# A nanobody against a plant V-type ATPase subunit H, mutation by mutation

The site posed a problem of mixed chemistry. Its helices exposed leucine, isoleucine, methionine and phenylalanine side chains, bordered by charged residues and open loop backbone, so a binder had to cover a greasy surface while accommodating its polar rim. The target was the putative V-type proton ATPase subunit H of a flowering plant (Mesangiospermae), possibly just one domain of it.

Target sequence: MNNKCKSFLLQVLRVLITILDSSNDPTALAVACYDLSQFIQYHPAGRIIVSDLKVKDRVMRLLNHENAEVTKNALLCIQRLFLGAKYASFLHS

Starting nanobody: QVQLQESGGGLVQPGGSLRLSCAASGFTDDILLMSWVRQAPGEGREWVSVIITSKGRLYYVDSVKGRFTIARDNVKNTLYLLMDSLKSDDTAVYYCAKLYSDSSGRSGFYWGQGTQVTVSS

All structures and effects on binding here were computed predictions, plausible but never measured.

In the starting model, the nanobody's CDR3 lay against target Met60, Ile78 and Phe82. CDR2 reached from target Leu63 to the C-terminal tail, while framework Trp47 and Trp111 both met target Leu83.

## L58Q

The CDR2 mutation L58Q was predicted to be tolerated, leaving affinity about the same. Leucine and glutamine alike only grazed target His92 and Ser93, which probably explained the indifference. The starting design remained the baseline.

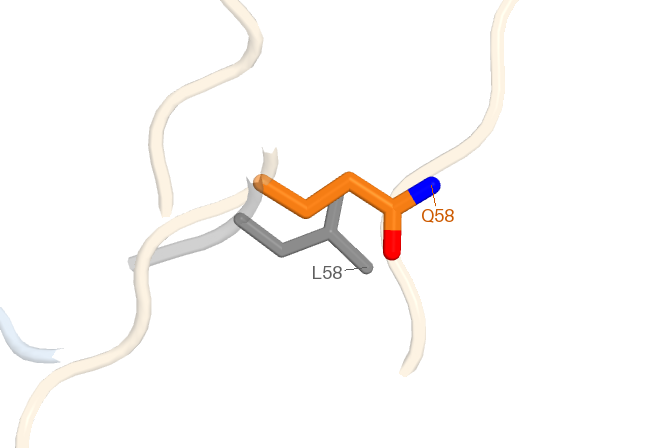
L58Q has no target residue near enough to draw; close-ups show the old side chain in gray, the new in orange and target residues in blue. In every panel, a dashed line is a polar contact in that particular model; some don't hold up in repeat predictions, and the text doesn't count them.

## L99K/G108Y

Together, L99K/G108Y in CDR3 were expected to reduce affinity sharply. Leu99 had rested on target Met60 and Phe82, with Gly108 just brushing the latter, and the mutant could not be placed reliably. A buried charge or a crowding ring could each have been responsible.

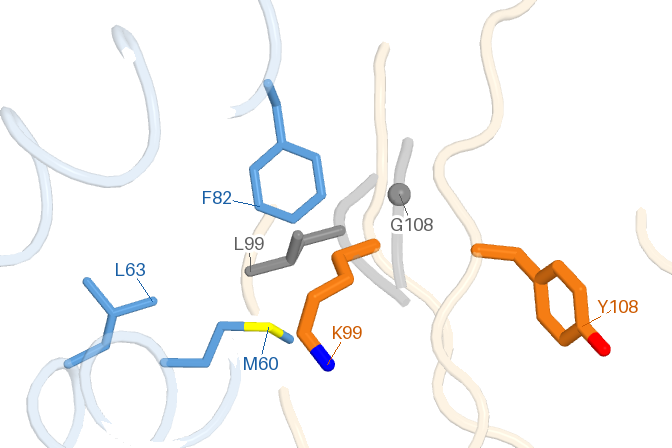
L99K/G108Y, overlaid on the baseline pose, with target Met60, Leu63 and Phe82.

## Y100S/F109R

Another CDR3 pair, Y100S/F109R, was predicted to be severely damaging. Tyr100 had scarcely reached target Met60, whereas Phe109 had lain against target Ile78 and Phe82. No dependable binding mode emerged. Arginine on that nonpolar surface was the likelier culprit, though it was not tested alone.

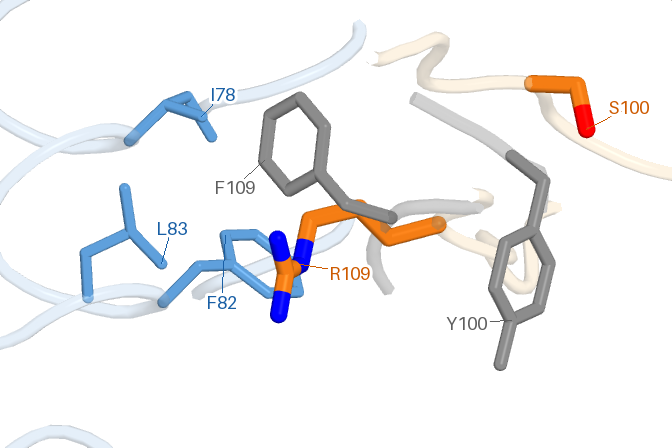
Y100S/F109R, overlaid on the baseline pose, with target Ile78, Phe82 and Leu83.

## K55N/S101Q

K55N/S101Q was expected to enhance affinity and became the baseline. In CDR2, Lys55 had leaned on target Glu66, while Asn55 only skimmed target Leu63 and Asn64. In CDR3, Gln101 made a hydrogen bond to target Asp57, which the shorter serine had hardly touched. That bond plausibly outweighed the loss of one between binder Arg57 and target Thr71, but neither mutation could be credited separately.

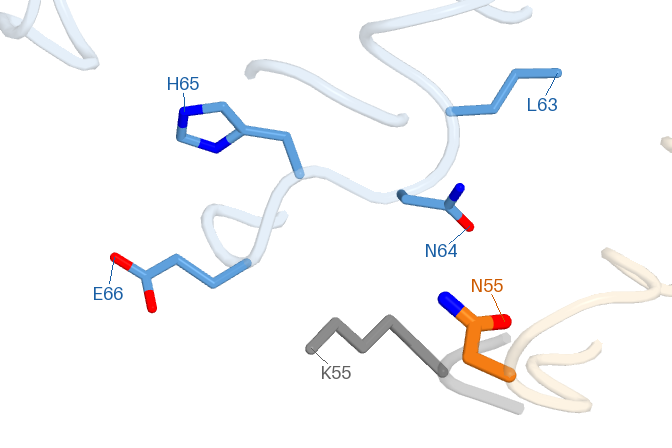
K55N beside target Leu63, Asn64, His65 and Glu66.

## R57S

A large reduction in affinity was predicted for R57S. In CDR2, Arg57 had hydrogen-bonded to the backbone of target His65; serine, presumably too short, found no lasting partner. Binder Trp47, Val50 and Tyr59 also lost target Leu91, suggesting that the arginine helped seat a wider surface.

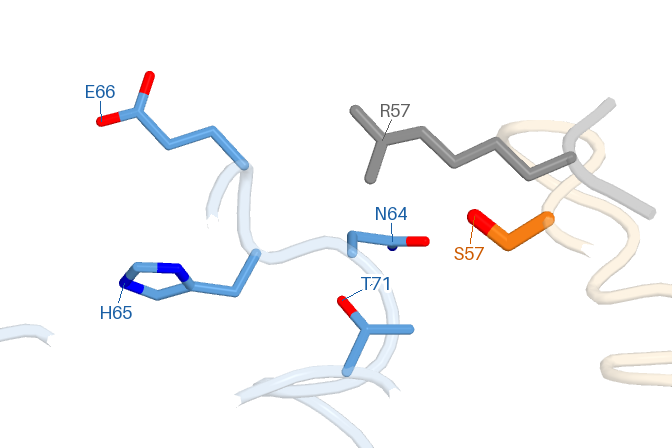
R57S with target Asn64, His65, Glu66 and Thr71.

## L32N

In CDR1, L32N was predicted to be damaging. The baseline's Leu32 sat against target Met60, and asparagine kept no steady contact. Binder Ile31 took up the methionine instead, apparently without making up for the leucine.

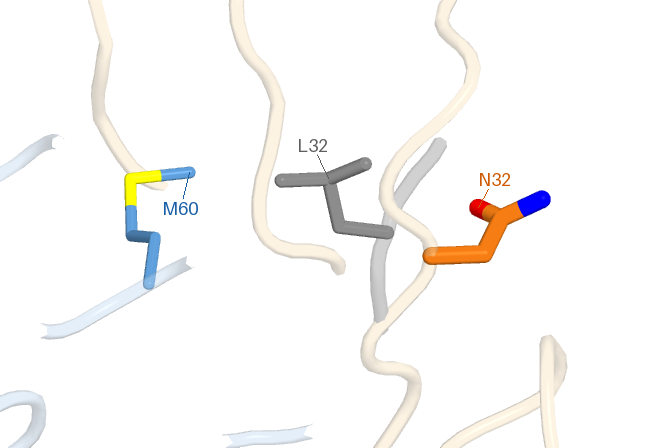
L32N near target Met60.

## N55Q

Lengthening a CDR2 amide with N55Q was expected to reduce affinity. Unlike the lightly engaged asparagine, Gln55 pressed against target Asn64 and His65 and hydrogen-bonded to the Asn64 backbone. Packing shifted elsewhere, however, with some gains and some losses, including binder Leu32 against target Met60. The local improvement may have cost the overall fit.

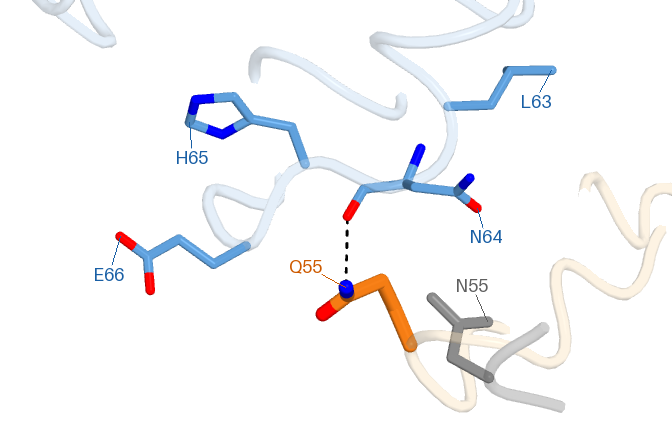
N55Q alongside target Leu63, Asn64, His65 and Glu66.

## I52M/F109H

The mutant I52M/F109H was predicted to be highly damaging. Ile52 in CDR2 had contacted target Leu63, and Phe109 had covered target Ile78 and Phe82. Afterwards the binder's position was uncertain, so methionine's flexibility and histidine's polarity both remained possible causes.

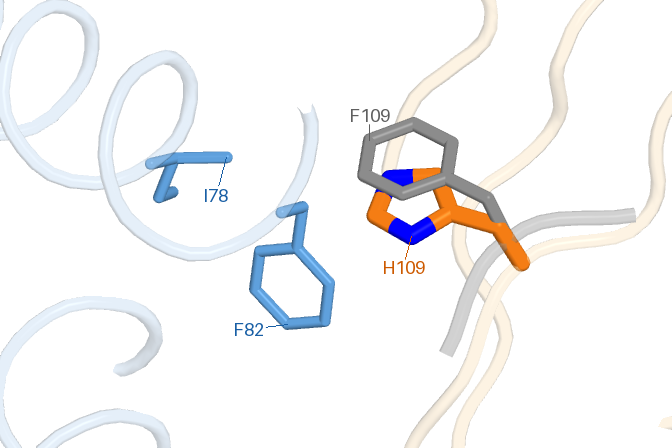
F109H, superposed on the baseline pose, with target Ile78 and Phe82.

## V50W

With V50W, affinity was expected to fall steeply. Val50, at the start of CDR2, had nestled against target Leu91, as had binder Trp47 and Tyr59. The mutant gave no trustworthy pose, probably because an indole could not fit that shared space.

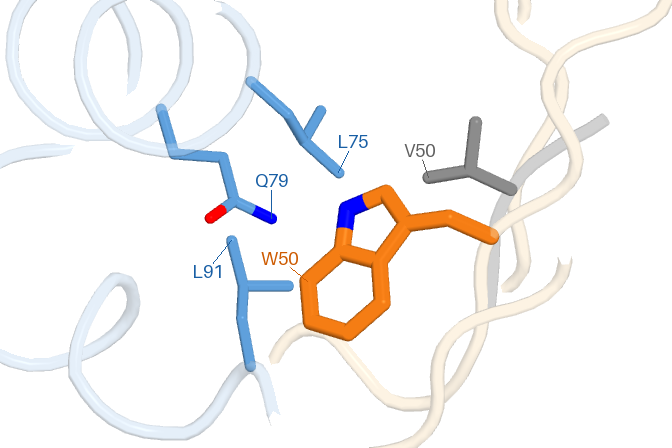
V50W with target Leu75, Gln79 and Leu91.

## N55Y/Q101H

Exchanging two amides for rings in N55Y/Q101H was predicted to be very damaging. Asn55 had lain loosely beside target Leu63 and Asn64, and Gln101 had bonded to target Asp57. With no credible complex to inspect, crowding in CDR2 could not be distinguished from a lost bond in CDR3.

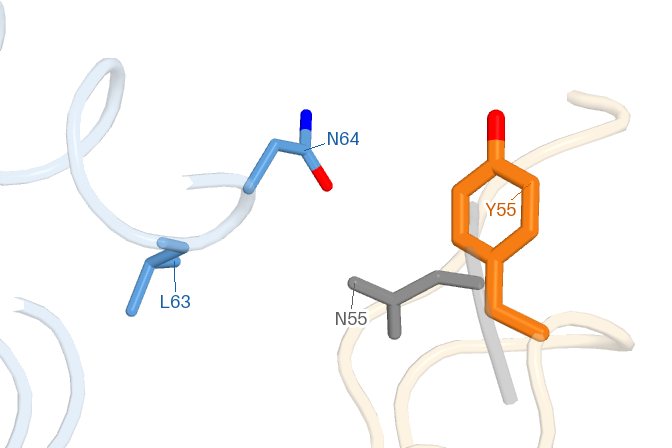
N55Y, laid onto the baseline pose, near target Leu63 and Asn64.

## M34S

The CDR1 mutation M34S was predicted to be advantageous, and it joined K55N/S101Q in the baseline. Neither methionine nor serine held a steady contact with the target, so the interface offered no explanation. This position usually points into the nanobody's core, making an indirect effect on the loops conceivable.

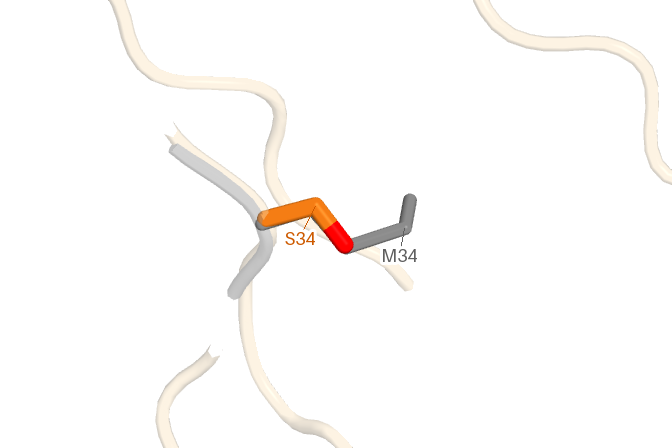
M34S, with no target residue close enough to draw.

## L32Y/L99R

L32Y/L99R was expected to reduce affinity greatly. Both leucines had touched target Met60, with Leu99 also meeting target Ile78 and Phe82, and the mutant could not be positioned with confidence. Extra bulk in CDR1, charge in CDR3 or both may have spoiled this hydrophobic cluster.

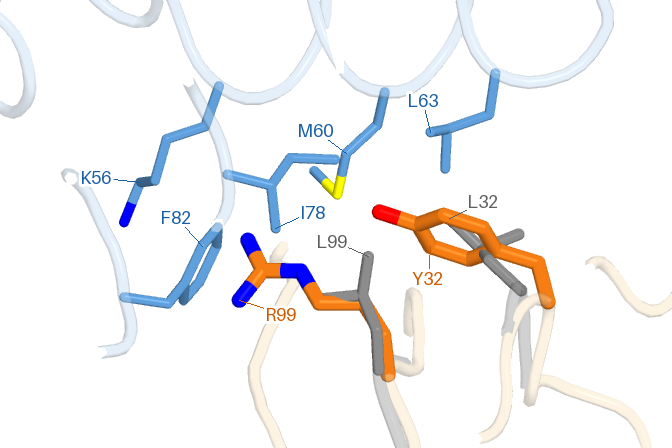
L32Y/L99R, overlaid on the baseline pose, with target Lys56, Met60, Leu63, Ile78 and Phe82.

## S107V/F109W

Enlarging two CDR3 residues through S107V/F109W was predicted to be strongly damaging. Val107 retained serine's contact with target Met60, but where Phe109 had spanned target Ile78, Phe82 and Leu83, tryptophan kept only Phe82. The bond from binder Gln101 to target Asp57 also vanished, as though the added bulk had displaced the loop.

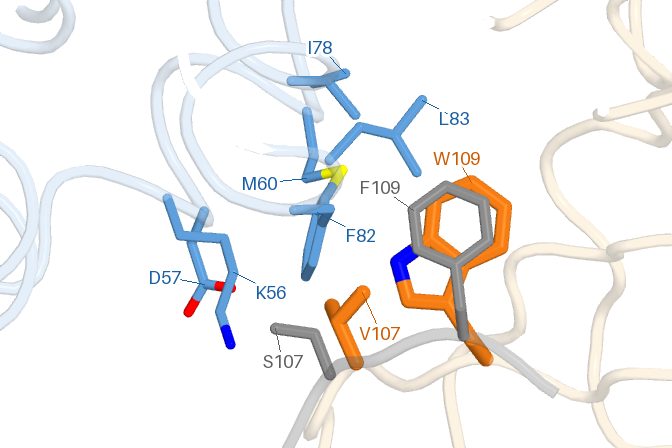
S107V/F109W among target Lys56, Asp57, Met60, Ile78, Phe82 and Leu83.

## F109I

The single mutation F109I was expected to reduce affinity. Isoleucine held target Phe82 but gave up Ile78 and Leu83, and binder Trp47 lost target Leu75. Hydrophobicity alone seemed insufficient without the phenyl ring's shape and reach.

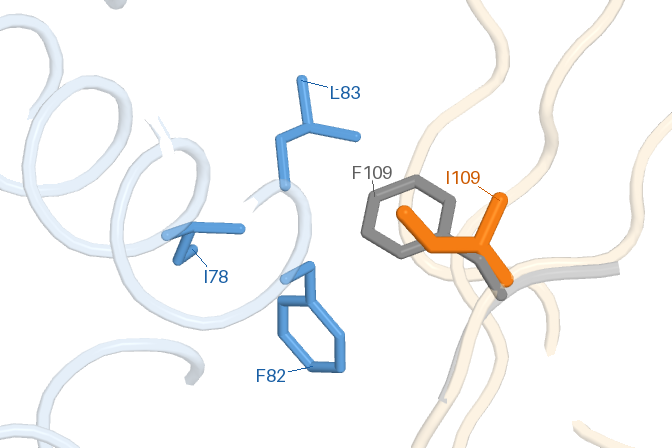
F109I facing target Ile78, Phe82 and Leu83.

## I52L/S107T

The conservative pair I52L/S107T was predicted to be damaging. Leu52 only brushed target Leu63, against which isoleucine had packed. Thr107 kept target Met60 and added Phe82, yet binder Gln101 lost its bond to target Asp57. Both mutants with a branched residue at 107 lost that bond, a suggestive pattern, although each carried a second mutation.

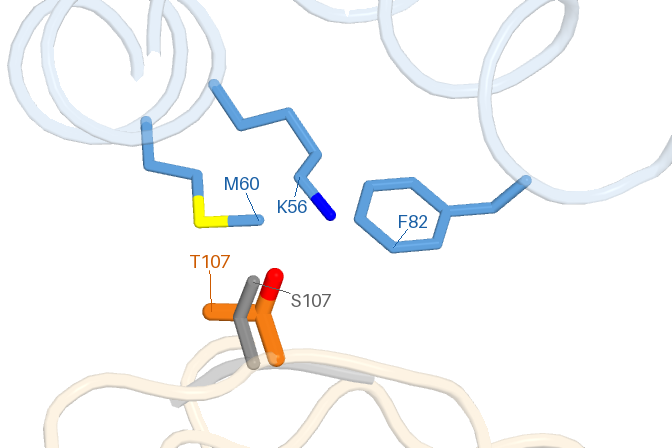
S107T with target Lys56, Met60 and Phe82.

## R57T

For R57T in CDR2, the prediction was a severe loss of affinity. Like serine, threonine failed to replace arginine's bond to the target His65 backbone, and binder Val50 and Tyr59 again parted from target Leu91. A short hydroxyl side chain apparently could not bridge the gap.

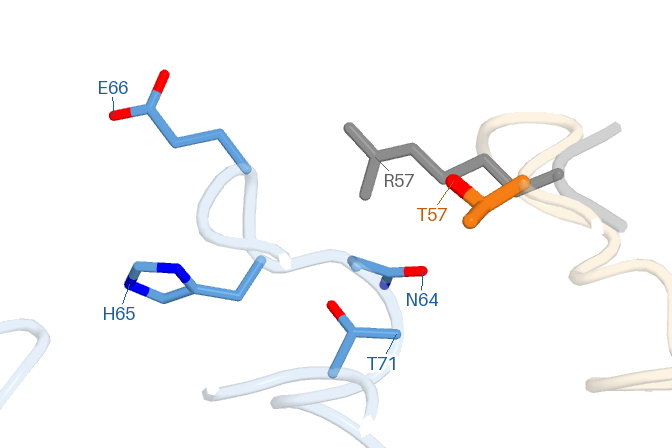
R57T beside target Asn64, His65, Glu66 and Thr71.

## L99E

Placing an acid in CDR3 with L99E was predicted to be highly damaging. Leucine had fitted among target Met60, Ile78 and Phe82; with glutamate, no reliable pose was found. The likely cost was stripping water from a charge, consistent with the lysine and arginine double mutants.

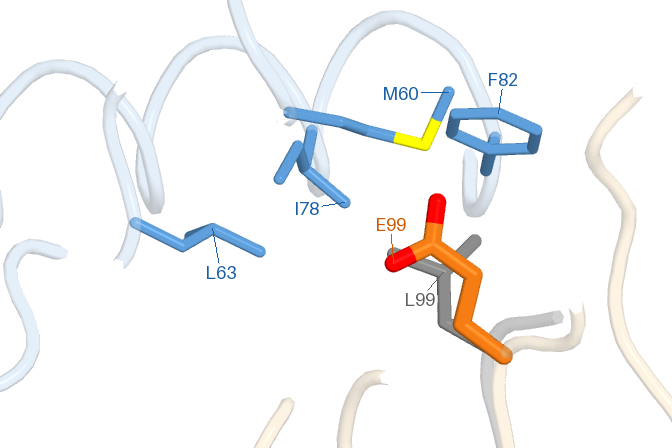
L99E, superposed on the baseline pose, with target Met60, Leu63, Ile78 and Phe82.

## N55E

N55E was expected to reduce affinity drastically. In this baseline Asn55 hydrogen-bonded to target Asn64. Glu55 instead formed a salt bridge with target Lys56, but with the nanobody in a different pose, so the ion pair seemingly came at the expense of the original fit.

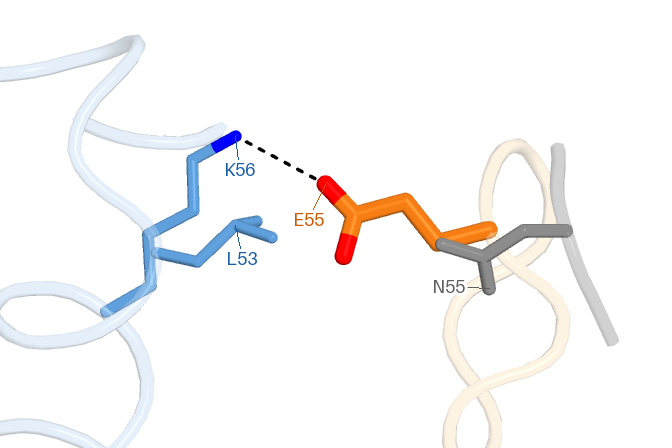
N55E, with the old binder laid onto the new pose, near target Leu53 and Lys56.

## L99M

The nonpolar CDR3 exchange L99M was predicted to be damaging. Methionine met target Met60, Ile78 and Phe82 just as leucine had, so the contacts did not explain the result. Ordering a more flexible side chain may have carried a cost.

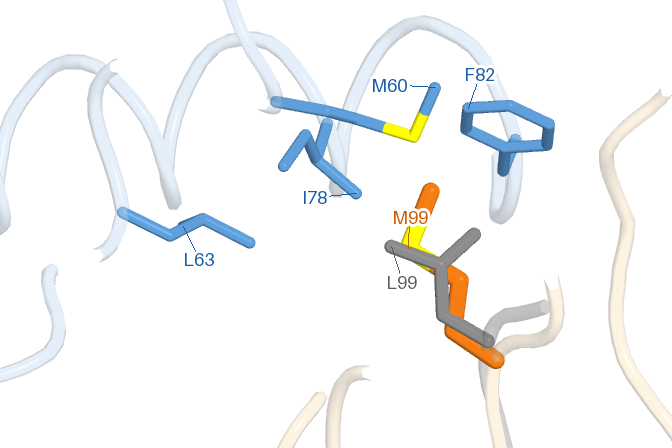
L99M among target Met60, Leu63, Ile78 and Phe82.

## The resulting design

The best design was M34S/K55N/S101Q, predicted to bind far better than the start, with moderate confidence in its modelled interface.

Final nanobody: QVQLQESGGGLVQPGGSLRLSCAASGFTDDILLSSWVRQAPGEGREWVSVIITSNGRLYYVDSVKGRFTIARDNVKNTLYLLMDSLKSDDTAVYYCAKLYQDSSGRSGFYWGQGTQVTVSS

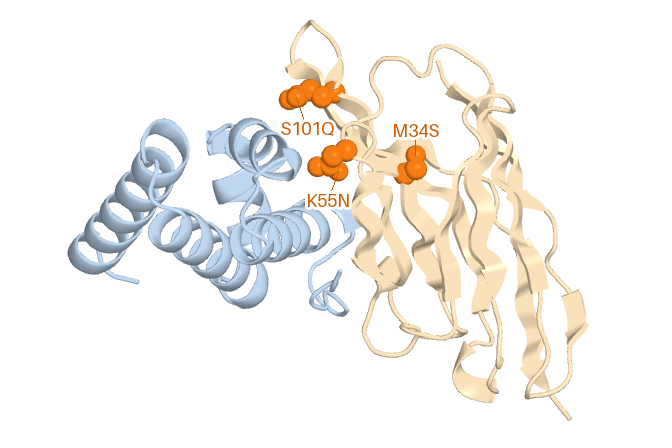
The final complex, with the target pale blue, the binder pale orange and the side chains changed by M34S/K55N/S101Q as orange spheres.

## What this target wanted

The predictions favored closely fitted hydrophobic side chains over target Met60, Ile78, Phe82 and Leu83: leucine at binder positions 32 and 99, and phenylalanine at 109. They also favored compact Val50 against target Leu91. Binder Trp47, Tyr59 and Trp111 supplied further packing but were never varied, while Ile52 and Ser107 were supported only by double mutants.

At the rim, the preferred binder had long Arg57 reaching the target His65 backbone, Asn55 beside target Asn64 and Gln101 bonded to target Asp57. Away from the interface, serine was favored over methionine at binder position 34.

The predictions argued against charge at binder position 99, a polar residue at 32, bulk at 50, short side chains at 57, glutamine or glutamate at 55, and reshaping the ring at 109. They also gave little reward to a new contact that came with a disturbed fit elsewhere.